Mutations in a nanobody modelled against a DUF465 domain-containing protein

The target was a DUF465 domain-containing protein from Pseudomonadaceae.

Target sequence: MYYVDPHPLSKDFPDMAEALRRLRQTSPSFSRLVEDYEALDKRICLIEGGTENMDDLQLNALKQERVVMKDDIARQLRKALDNGS

Starting nanobody, numbered sequentially along the chain like the target: QVQLVESGGGLVQAGGSLRLSCAASGSISRIYAMGWYRQAPGKQRELVAAITSGGITNYADSVKGRFTLSRDNAKNTVYLQMNSLKPEDTAVYYCNVNSSGQYWGQGTQVTVSS

Computed backbone of the complex, before any changes:
């Protein structure tokens, strides 16, 4: 019934698309982190959209984990830009 | 994928303690959250405690201060230490893992007698 707004990395890092692509190509661990983030975001959208059921306490914990993962992605992107520019 | 083995349930007198364990097979780095749910006969299953891979822990209000969730990374195992047990804690306790989907253990019975 309700539209659920996804949290894609392009929304949070709009001016870093090339750095994101380059780091995914050169760092397998970073690529895996991005994949895990995207998978978690997709699951949260399915739960909030009513496709999958989950209690509110556990859903909130997954949303907090999504923030933690996004912060880690941001740190690695910043480090890569500082080192590669 | 993840395979779950629960242990540690049983019969205990009110005021007593039990320690549940849940051993996960597979890569724990793929798991977003692990926890325990419980279900008493005729009632809905409820979250008891959960911990995310980032270390965020949450407890149901009914167990705060009595139950402690911990993780042993060397054994890929989480523990639920249950203290000051009450008859209303009687239930089947299920290990739950969130990764690409939800995975559930077979359940372990906890019975608290007065």
């Amino acid at each position: 019934m309700y539209y659920v707004d996804p949290h894609p990395l392009s929304k949070d890092f709009p001016d870093m698309a090339e750095a994101l692509r380059r780091l995914r190509q050169t760092s397998p661990s970073f690529s895996r982190l991005v994949e895990d983030y995207e998978a978690l975001d997709k699951r949260i959208c399915l739960i909030e959209g009513g496709t999958e059921n989950m209690d509110d306490l556990q859903l909130n914990a997954l949303k907090q984990e999504r923030v933690v993962m996004k912060d880690d992605i941001a740190r690695q992107l910043r480090k890569a830009l500082d080192n590669g520019s | 994928q993840v395979q779950l083995v629960e242990s540690g349930g049983g019969l205990v007198q009110a005021g007593g303690s039990l320690r549940l364990s849940c051993a996960a097979s597979g890569s724990i780095s793929r798991i977003y959250a692990m926890g325990w749910y419980r279900q008493a006969p005729g009632k809905q299953r409820e979250l008891v405690a959960a911990i995310t891979s980032g270390g965020i822990t949450n407890y149901a209000d009914s167990v705060k201060g009595r139950f402690t969730l911990s993780r042993d990374n060397a054994k890929n195992t989480v523990y639920l230490q249950m203290n000051s047990l009450k008859p209303e804690d009687t239930a089947v306790y299920y290990c739950n893992v969130n990764s690409s989907g939800q995975y559930w253990g077979q359940g372990t019975q906890v019975t608290v007698s007065s």

All structures were computer models, and the effects on binding were predicted from them rather than measured.

The first design carried Ser100Trp in the nanobody's CDR3 and gave a predicted loss against the starting sequence, which remained the baseline. Ser100 had only grazed the target's Arg43. Tryptophan offers far more surface for packing but also needs more room, and it could not be placed reliably here, so the cause of the loss was unclear.

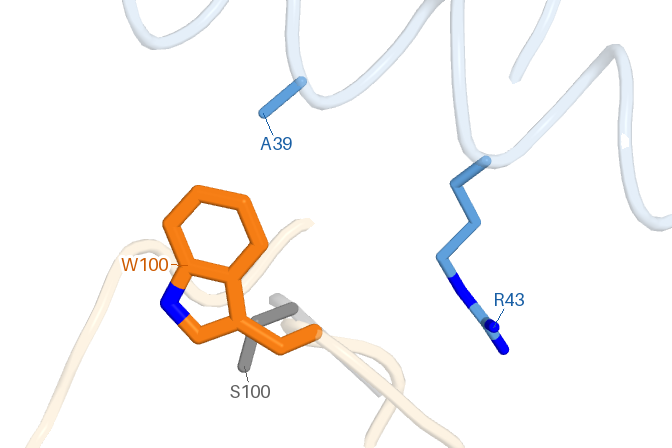
Ser100Trp near target Ala39 and Arg43, with the old side chain in gray, the new one in orange and target residues in blue. These views use one predicted model apiece and draw its polar contacts as dashes; the text goes by what most predictions agree on, which may be fewer bonds.

Thr52Leu, in CDR2, was predicted to impair binding severely and was dropped. Thr52 had rested against Ala61 on a target helix. A longer side chain may not fit so close to the helix, although there was no dependable model of the leucine to confirm this.

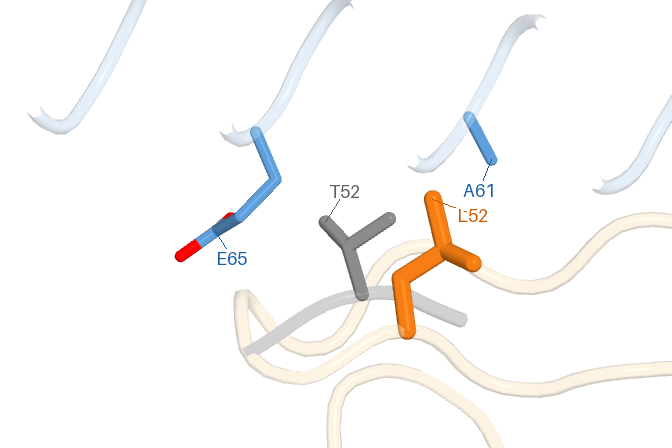
Thr52Leu beside target Ala61 and Glu65.

Ser100Phe in CDR3 produced a predicted loss, and the baseline kept its serine. The mutation put a bulky aromatic ring where there had been only a glancing contact with target Arg43. As with tryptophan, the new side chain's position was uncertain, leaving no contacts to interpret.

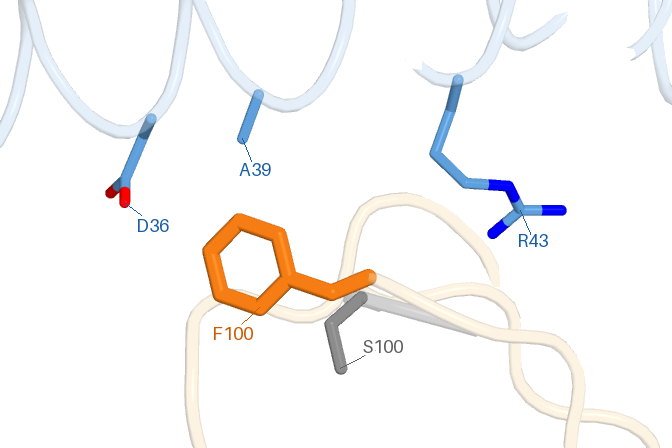
Ser100Phe with target Asp36, Ala39 and Arg43.

The next design combined Ile56Tyr in CDR2 with Ser99Arg in CDR3 and was predicted to impair binding. In the baseline, Ile56 lay against target Gln64, and Ser99 made a backbone hydrogen bond to target Arg43. Both replacements were larger, and neither was modelled with confidence. The loss could not be assigned to either one, and both were discarded.

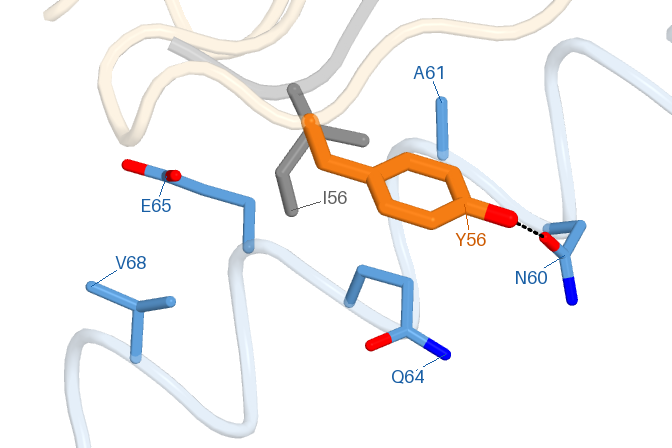
Ile56Tyr among target Asn60, Ala61, Gln64, Glu65 and Val68.

Pairing Tyr32Phe in CDR1 with Ala50Asp in CDR2 left predicted binding about the same, so the baseline stood. Without its hydroxyl, residue 32 lost a hydrogen bond to the backbone of target Asp36, but the ring still touched Asp36, Leu40 and Met69 and now reached Ala39. Asp50 packed against and hydrogen-bonded to target Gln58, which alanine had hardly reached. The nanobody's Asn96 and Tyr37 also bonded to Gln58, with Tyr37 giving up its bond to target Asp55.

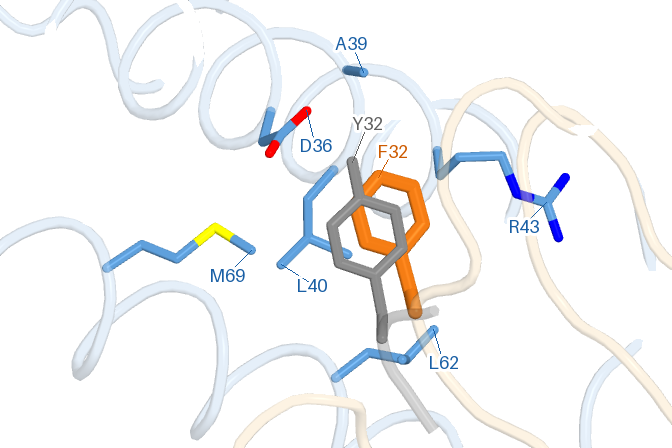
Tyr32Phe with target Asp36, Ala39, Leu40, Arg43, Leu62 and Met69.

Tyr32Phe alone gave a predicted gain and became the baseline. The ring left target Asp36 and settled against Ala39, Leu40, Arg43 and Met69. Elsewhere, the nanobody's Arg30 added a salt bridge to target Glu35, and its Ile56 met target Glu65. The patch around the ring, including the hydrocarbon stretch of Arg43, was largely nonpolar and plausibly suited phenylalanine. The comparison also suggested that Ala50Asp had cancelled this benefit in the previous design, perhaps because burying a charge is costly.

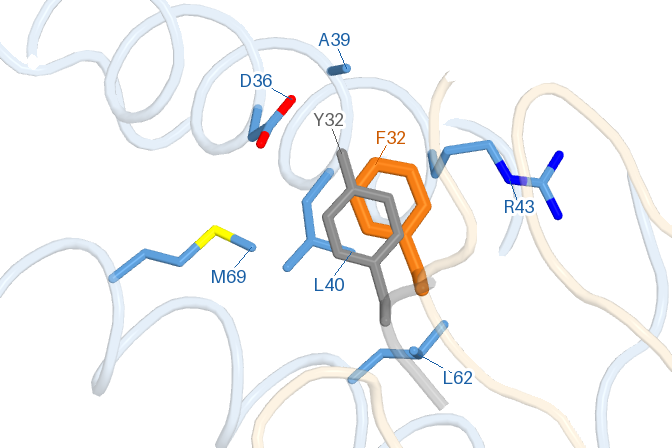
Tyr32Phe near target Asp36, Ala39, Leu40, Arg43, Leu62 and Met69.

Asn58Val, in CDR2, was predicted to improve binding and joined Phe32 in the baseline. Asparagine had leaned on target Leu57, whereas valine touched both Leu57 and Ala61. A small hydrophobic side chain probably matched these nonpolar neighbours better than an amide did. Target Gln58 also picked up packing from the nanobody's Ala50 and a hydrogen bond from its Asn96.

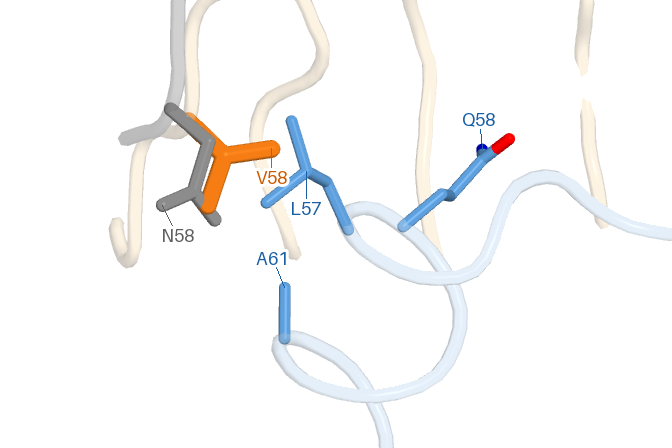
Asn58Val beside target Leu57, Gln58 and Ala61.

With Arg30Leu in CDR1, the prediction hardly moved, and the mutation was not kept. Arg30 had formed salt bridges with target Glu35 and Asp36 and touched Ala39, while leucine merely rested on Asp36. The salt bridges apparently contributed little overall, as often happens when water competes for charged groups.

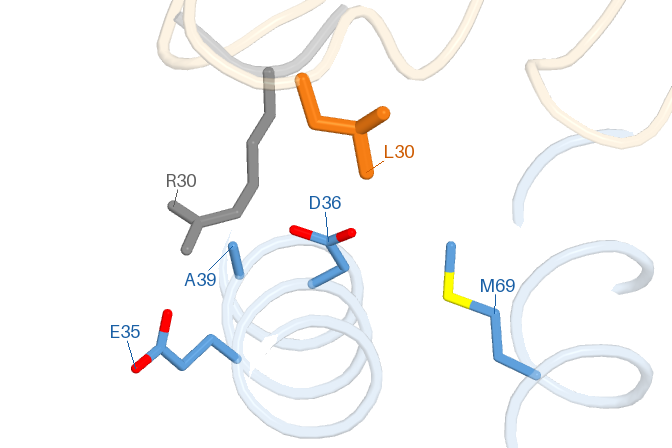
Arg30Leu with target Glu35, Asp36, Ala39 and Met69.

Ser53Arg in CDR2 brought no appreciable predicted change. It exchanged the serine's hydrogen bond to target Glu65 for packing and a salt bridge with target Asp36. One acidic partner seemed to be worth about as much as the other, and serine stayed in the baseline.

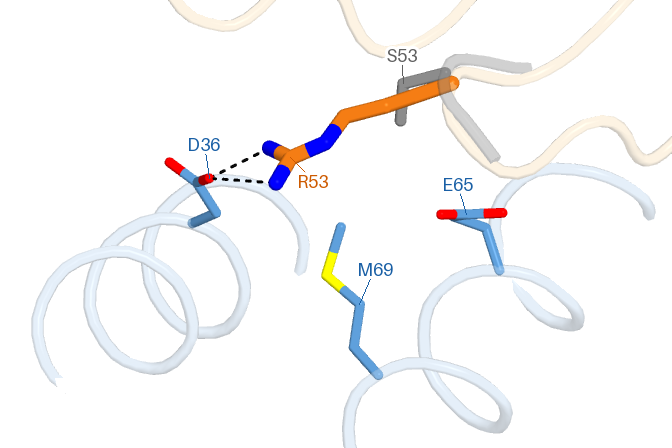
Ser53Arg near target Asp36, Glu65 and Met69.

A design combining the CDR1 reversion Phe32Tyr with Ser100Ala in CDR3 was predicted to bind about as well as the baseline, and neither mutation was adopted. Tyrosine kept the ring's contacts with target Ala39, Leu40 and Arg43 and added a hydrogen bond to the Ala39 backbone. Ala100 bonded through its own backbone to Arg43, which serine had only brushed. The nanobody's Asn98 reached target Met54, but its Arg30 lost hold of target Glu35, possibly offsetting the additions.

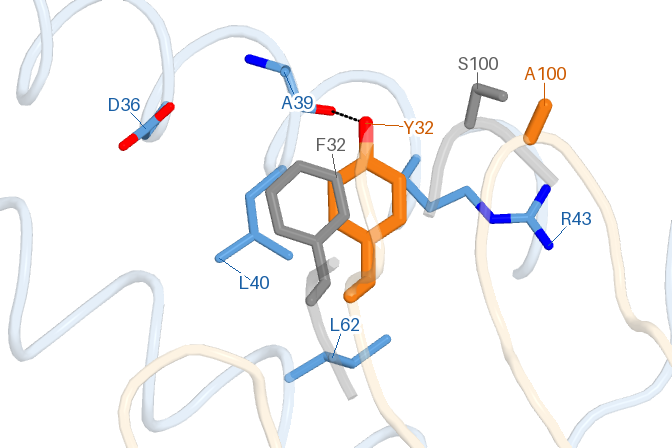
Phe32Tyr and Ser100Ala with target Asp36, Ala39, Leu40, Arg43 and Leu62.

Phe32Tyr by itself was also neutral in the prediction, and Phe32 was retained. The hydroxyl again bonded to the backbone of target Ala39, while the nanobody's Arg30 parted from target Glu35 and its Thr52 from target Glu65. Phenylalanine's earlier advantage thus did not reappear with Val58 present. The ring seemed to be the constant feature, with the hydroxyl's effect depending on the rest of the interface.

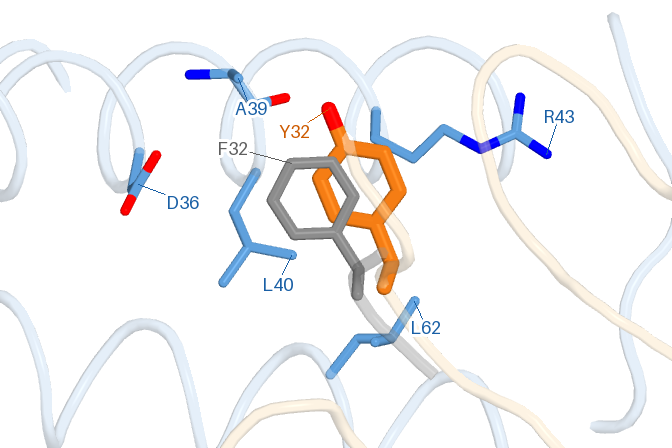
Phe32Tyr among target Asp36, Ala39, Leu40, Arg43 and Leu62.

Val58Leu in CDR2 led to a predicted loss and was set aside. Leucine still touched target Leu57 but, despite being larger, missed Ala61. The nanobody also lost the contacts of Ala50 with target Gln58 and of Arg30 with target Glu35. Hydrophobicity alone was apparently not enough here, and valine's compact, beta-branched shape may have fitted the helix better.

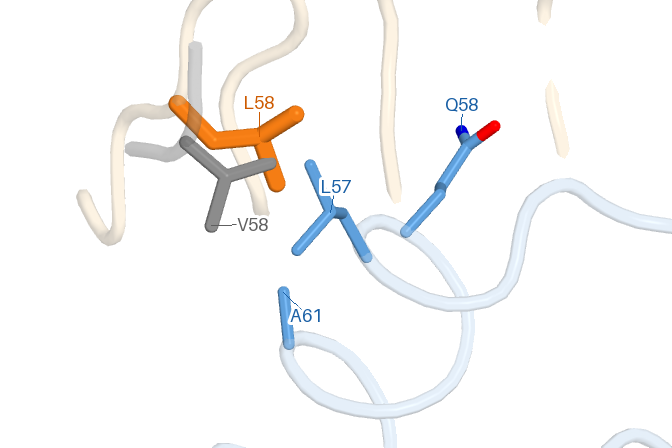
Val58Leu beside target Leu57, Gln58 and Ala61.

Ala33Ile in CDR1 and Ser100Trp in CDR3 together were predicted to improve binding, and both entered the baseline. Ile33 packed against target Gln58 and Leu62, which alanine had scarcely reached. Trp100 replaced serine's faint contact with target Arg43 by lying across Ala39, Lys42, Arg43 and Leu46, where the long stems of lysine and arginine can support an aromatic ring. The nanobody's Leu47 and Asn98 gained contacts with target Gln58 and Met54, respectively, while its Arg30 and Tyr37 lost theirs with target Glu35 and Asp55.

Both mutations appeared to fill unused space, but neither could be credited alone. Ser100Trp had given a predicted loss in the starting sequence, so its fit here may have depended on Ile33, on the earlier Phe32 and Val58, or on some combination.

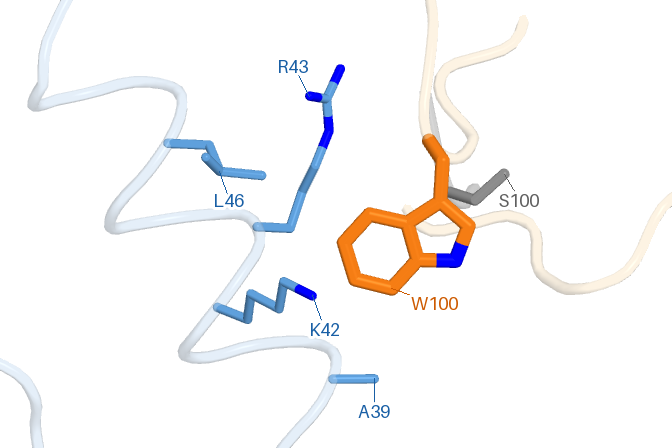
Ser100Trp with target Ala39, Lys42, Arg43 and Leu46.

A predicted loss followed from Ile56Thr in CDR2, so isoleucine stayed. Ile56 had covered target Ala61, Gln64 and Glu65. Threonine kept Ala61 and Gln64 but replaced the packing against Glu65 with a hydrogen bond. That bond probably did not make up for the smaller nonpolar surface.

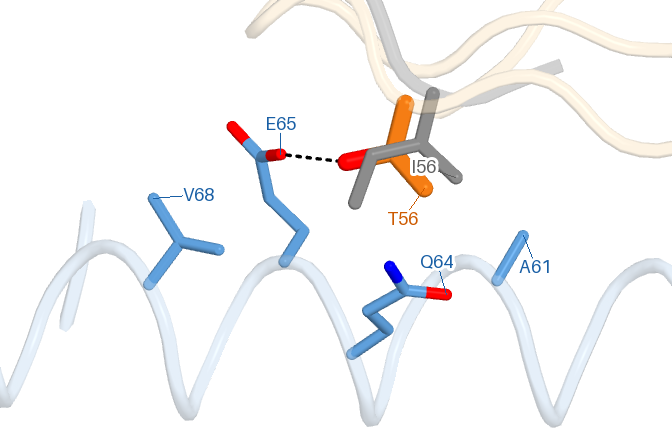
Ile56Thr near target Ala61, Gln64, Glu65 and Val68.

Asn98Leu in CDR3 made little difference to predicted binding and was not carried forward. Leucine kept the contact with target Met54 and lay against target Arg43 instead of hydrogen-bonding to it. The nanobody's Trp100 gained a backbone hydrogen bond to Arg43, while its Gln102 lost one to the backbone of target Asn53. These exchanges seemed to balance.

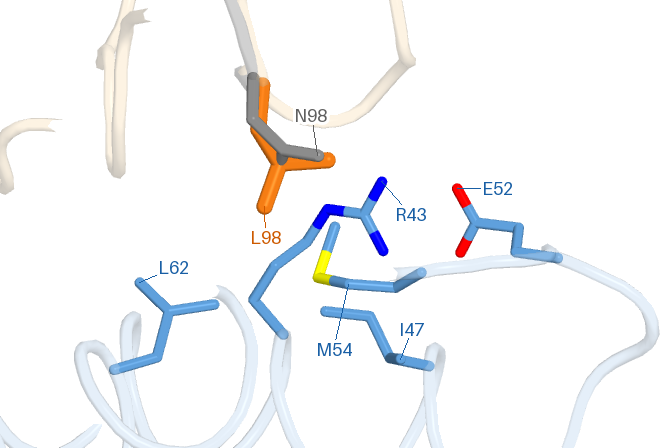
Asn98Leu among target Arg43, Ile47, Glu52, Met54 and Leu62.

For Asn96Gln, also in CDR3, the prediction was essentially unchanged, and so was the baseline. Asn96 was by now only in marginal contact with target Gln58, and the longer glutamine formed a hydrogen bond with it. The cost of ordering a flexible side chain and stripping its water may have absorbed any benefit.

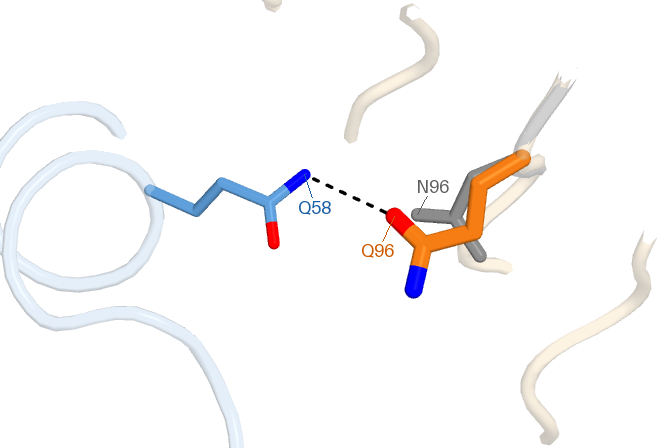
Asn96Gln beside target Gln58.

Ala50Thr in CDR2 yielded neither a predicted gain nor a loss, and alanine was kept. Threonine preserved the packing against target Gln58 and added a hydrogen bond to it. As with Asp50 and Gln96, giving this target glutamine another polar partner brought no evident advantage.

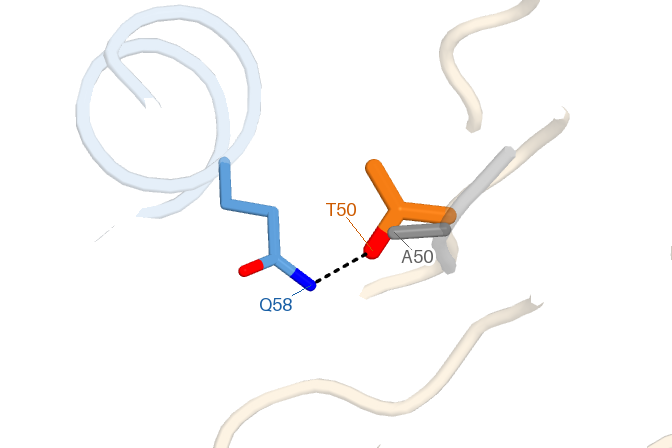
Ala50Thr beside target Gln58.

Gln102Glu in CDR3 left predicted binding level with the baseline and was not adopted. Glutamine had hydrogen-bonded to the backbone of Asn53 in a target loop. Glutamate, which lacks the amide donor, lost that bond and only skimmed target Glu52, suggesting that the bond had mattered little.

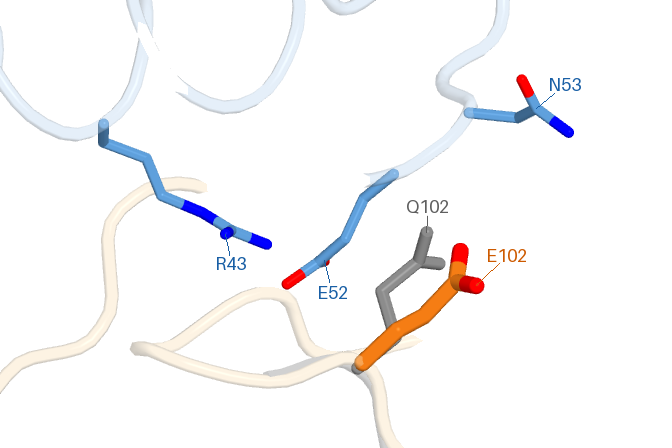
Gln102Glu with target Arg43, Glu52 and Asn53.

The best design overall carried Tyr32Phe, Ala33Ile, Asn58Val and Ser100Trp. It showed a large predicted gain over the starting nanobody, and its interface was modelled with confidence.

Final sequence: QVQLVESGGGLVQAGGSLRLSCAASGSISRIFIMGWYRQAPGKQRELVAAITSGGITVYADSVKGRFTLSRDNAKNTVYLQMNSLKPEDTAVYYCNVNSWGQYWGQGTQVTVSS

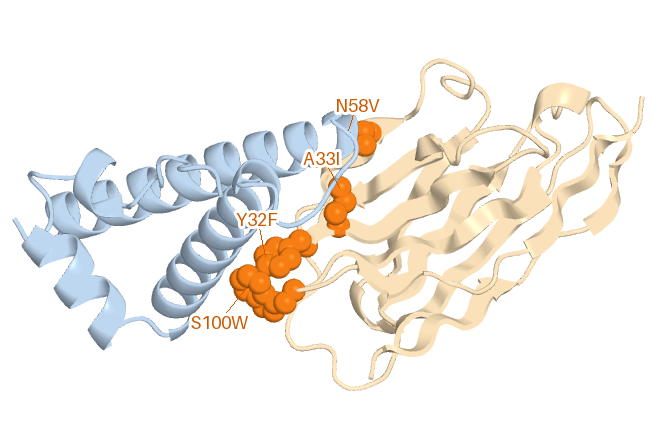
The final complex, with the target in pale blue, the nanobody in pale orange and the side chains that differ from the start as orange spheres.

Overall, the predictions favored well-fitted nonpolar packing against the target's helices. On one helix, this meant an aromatic ring at nanobody position 32 against target Ala39, Leu40 and Arg43, with Trp100 extending to target Lys42 and Leu46. Trp100 was favored only as a pair with Ile33, in a design already holding Phe32 and Val58. Along the other helical stretch, the predictions favored beta-branched hydrophobic residues: Ile33 against target Gln58 and Leu62, Ile56 against target Ala61, Gln64 and Glu65, and Val58 against target Leu57. Around these, nanobody residues 52 to 54 hydrogen-bonded to target Glu65, and residues 98 and 99 to target Arg43, while the framework's Tyr37 and Leu47, never mutated, met target Gln58.

The predictions argued most strongly against leucine in place of the nanobody's small Thr52. They also disfavored leucine at 58, threonine at 56, the Tyr56 and Arg99 pair, and a large aromatic at 100 in the otherwise unchanged starting sequence. Positions 30, 53, 98 and 102 tolerated the replacements tried, and extra hydrogen bonds to target Gln58 from positions 50 or 96 brought no predicted gain by themselves.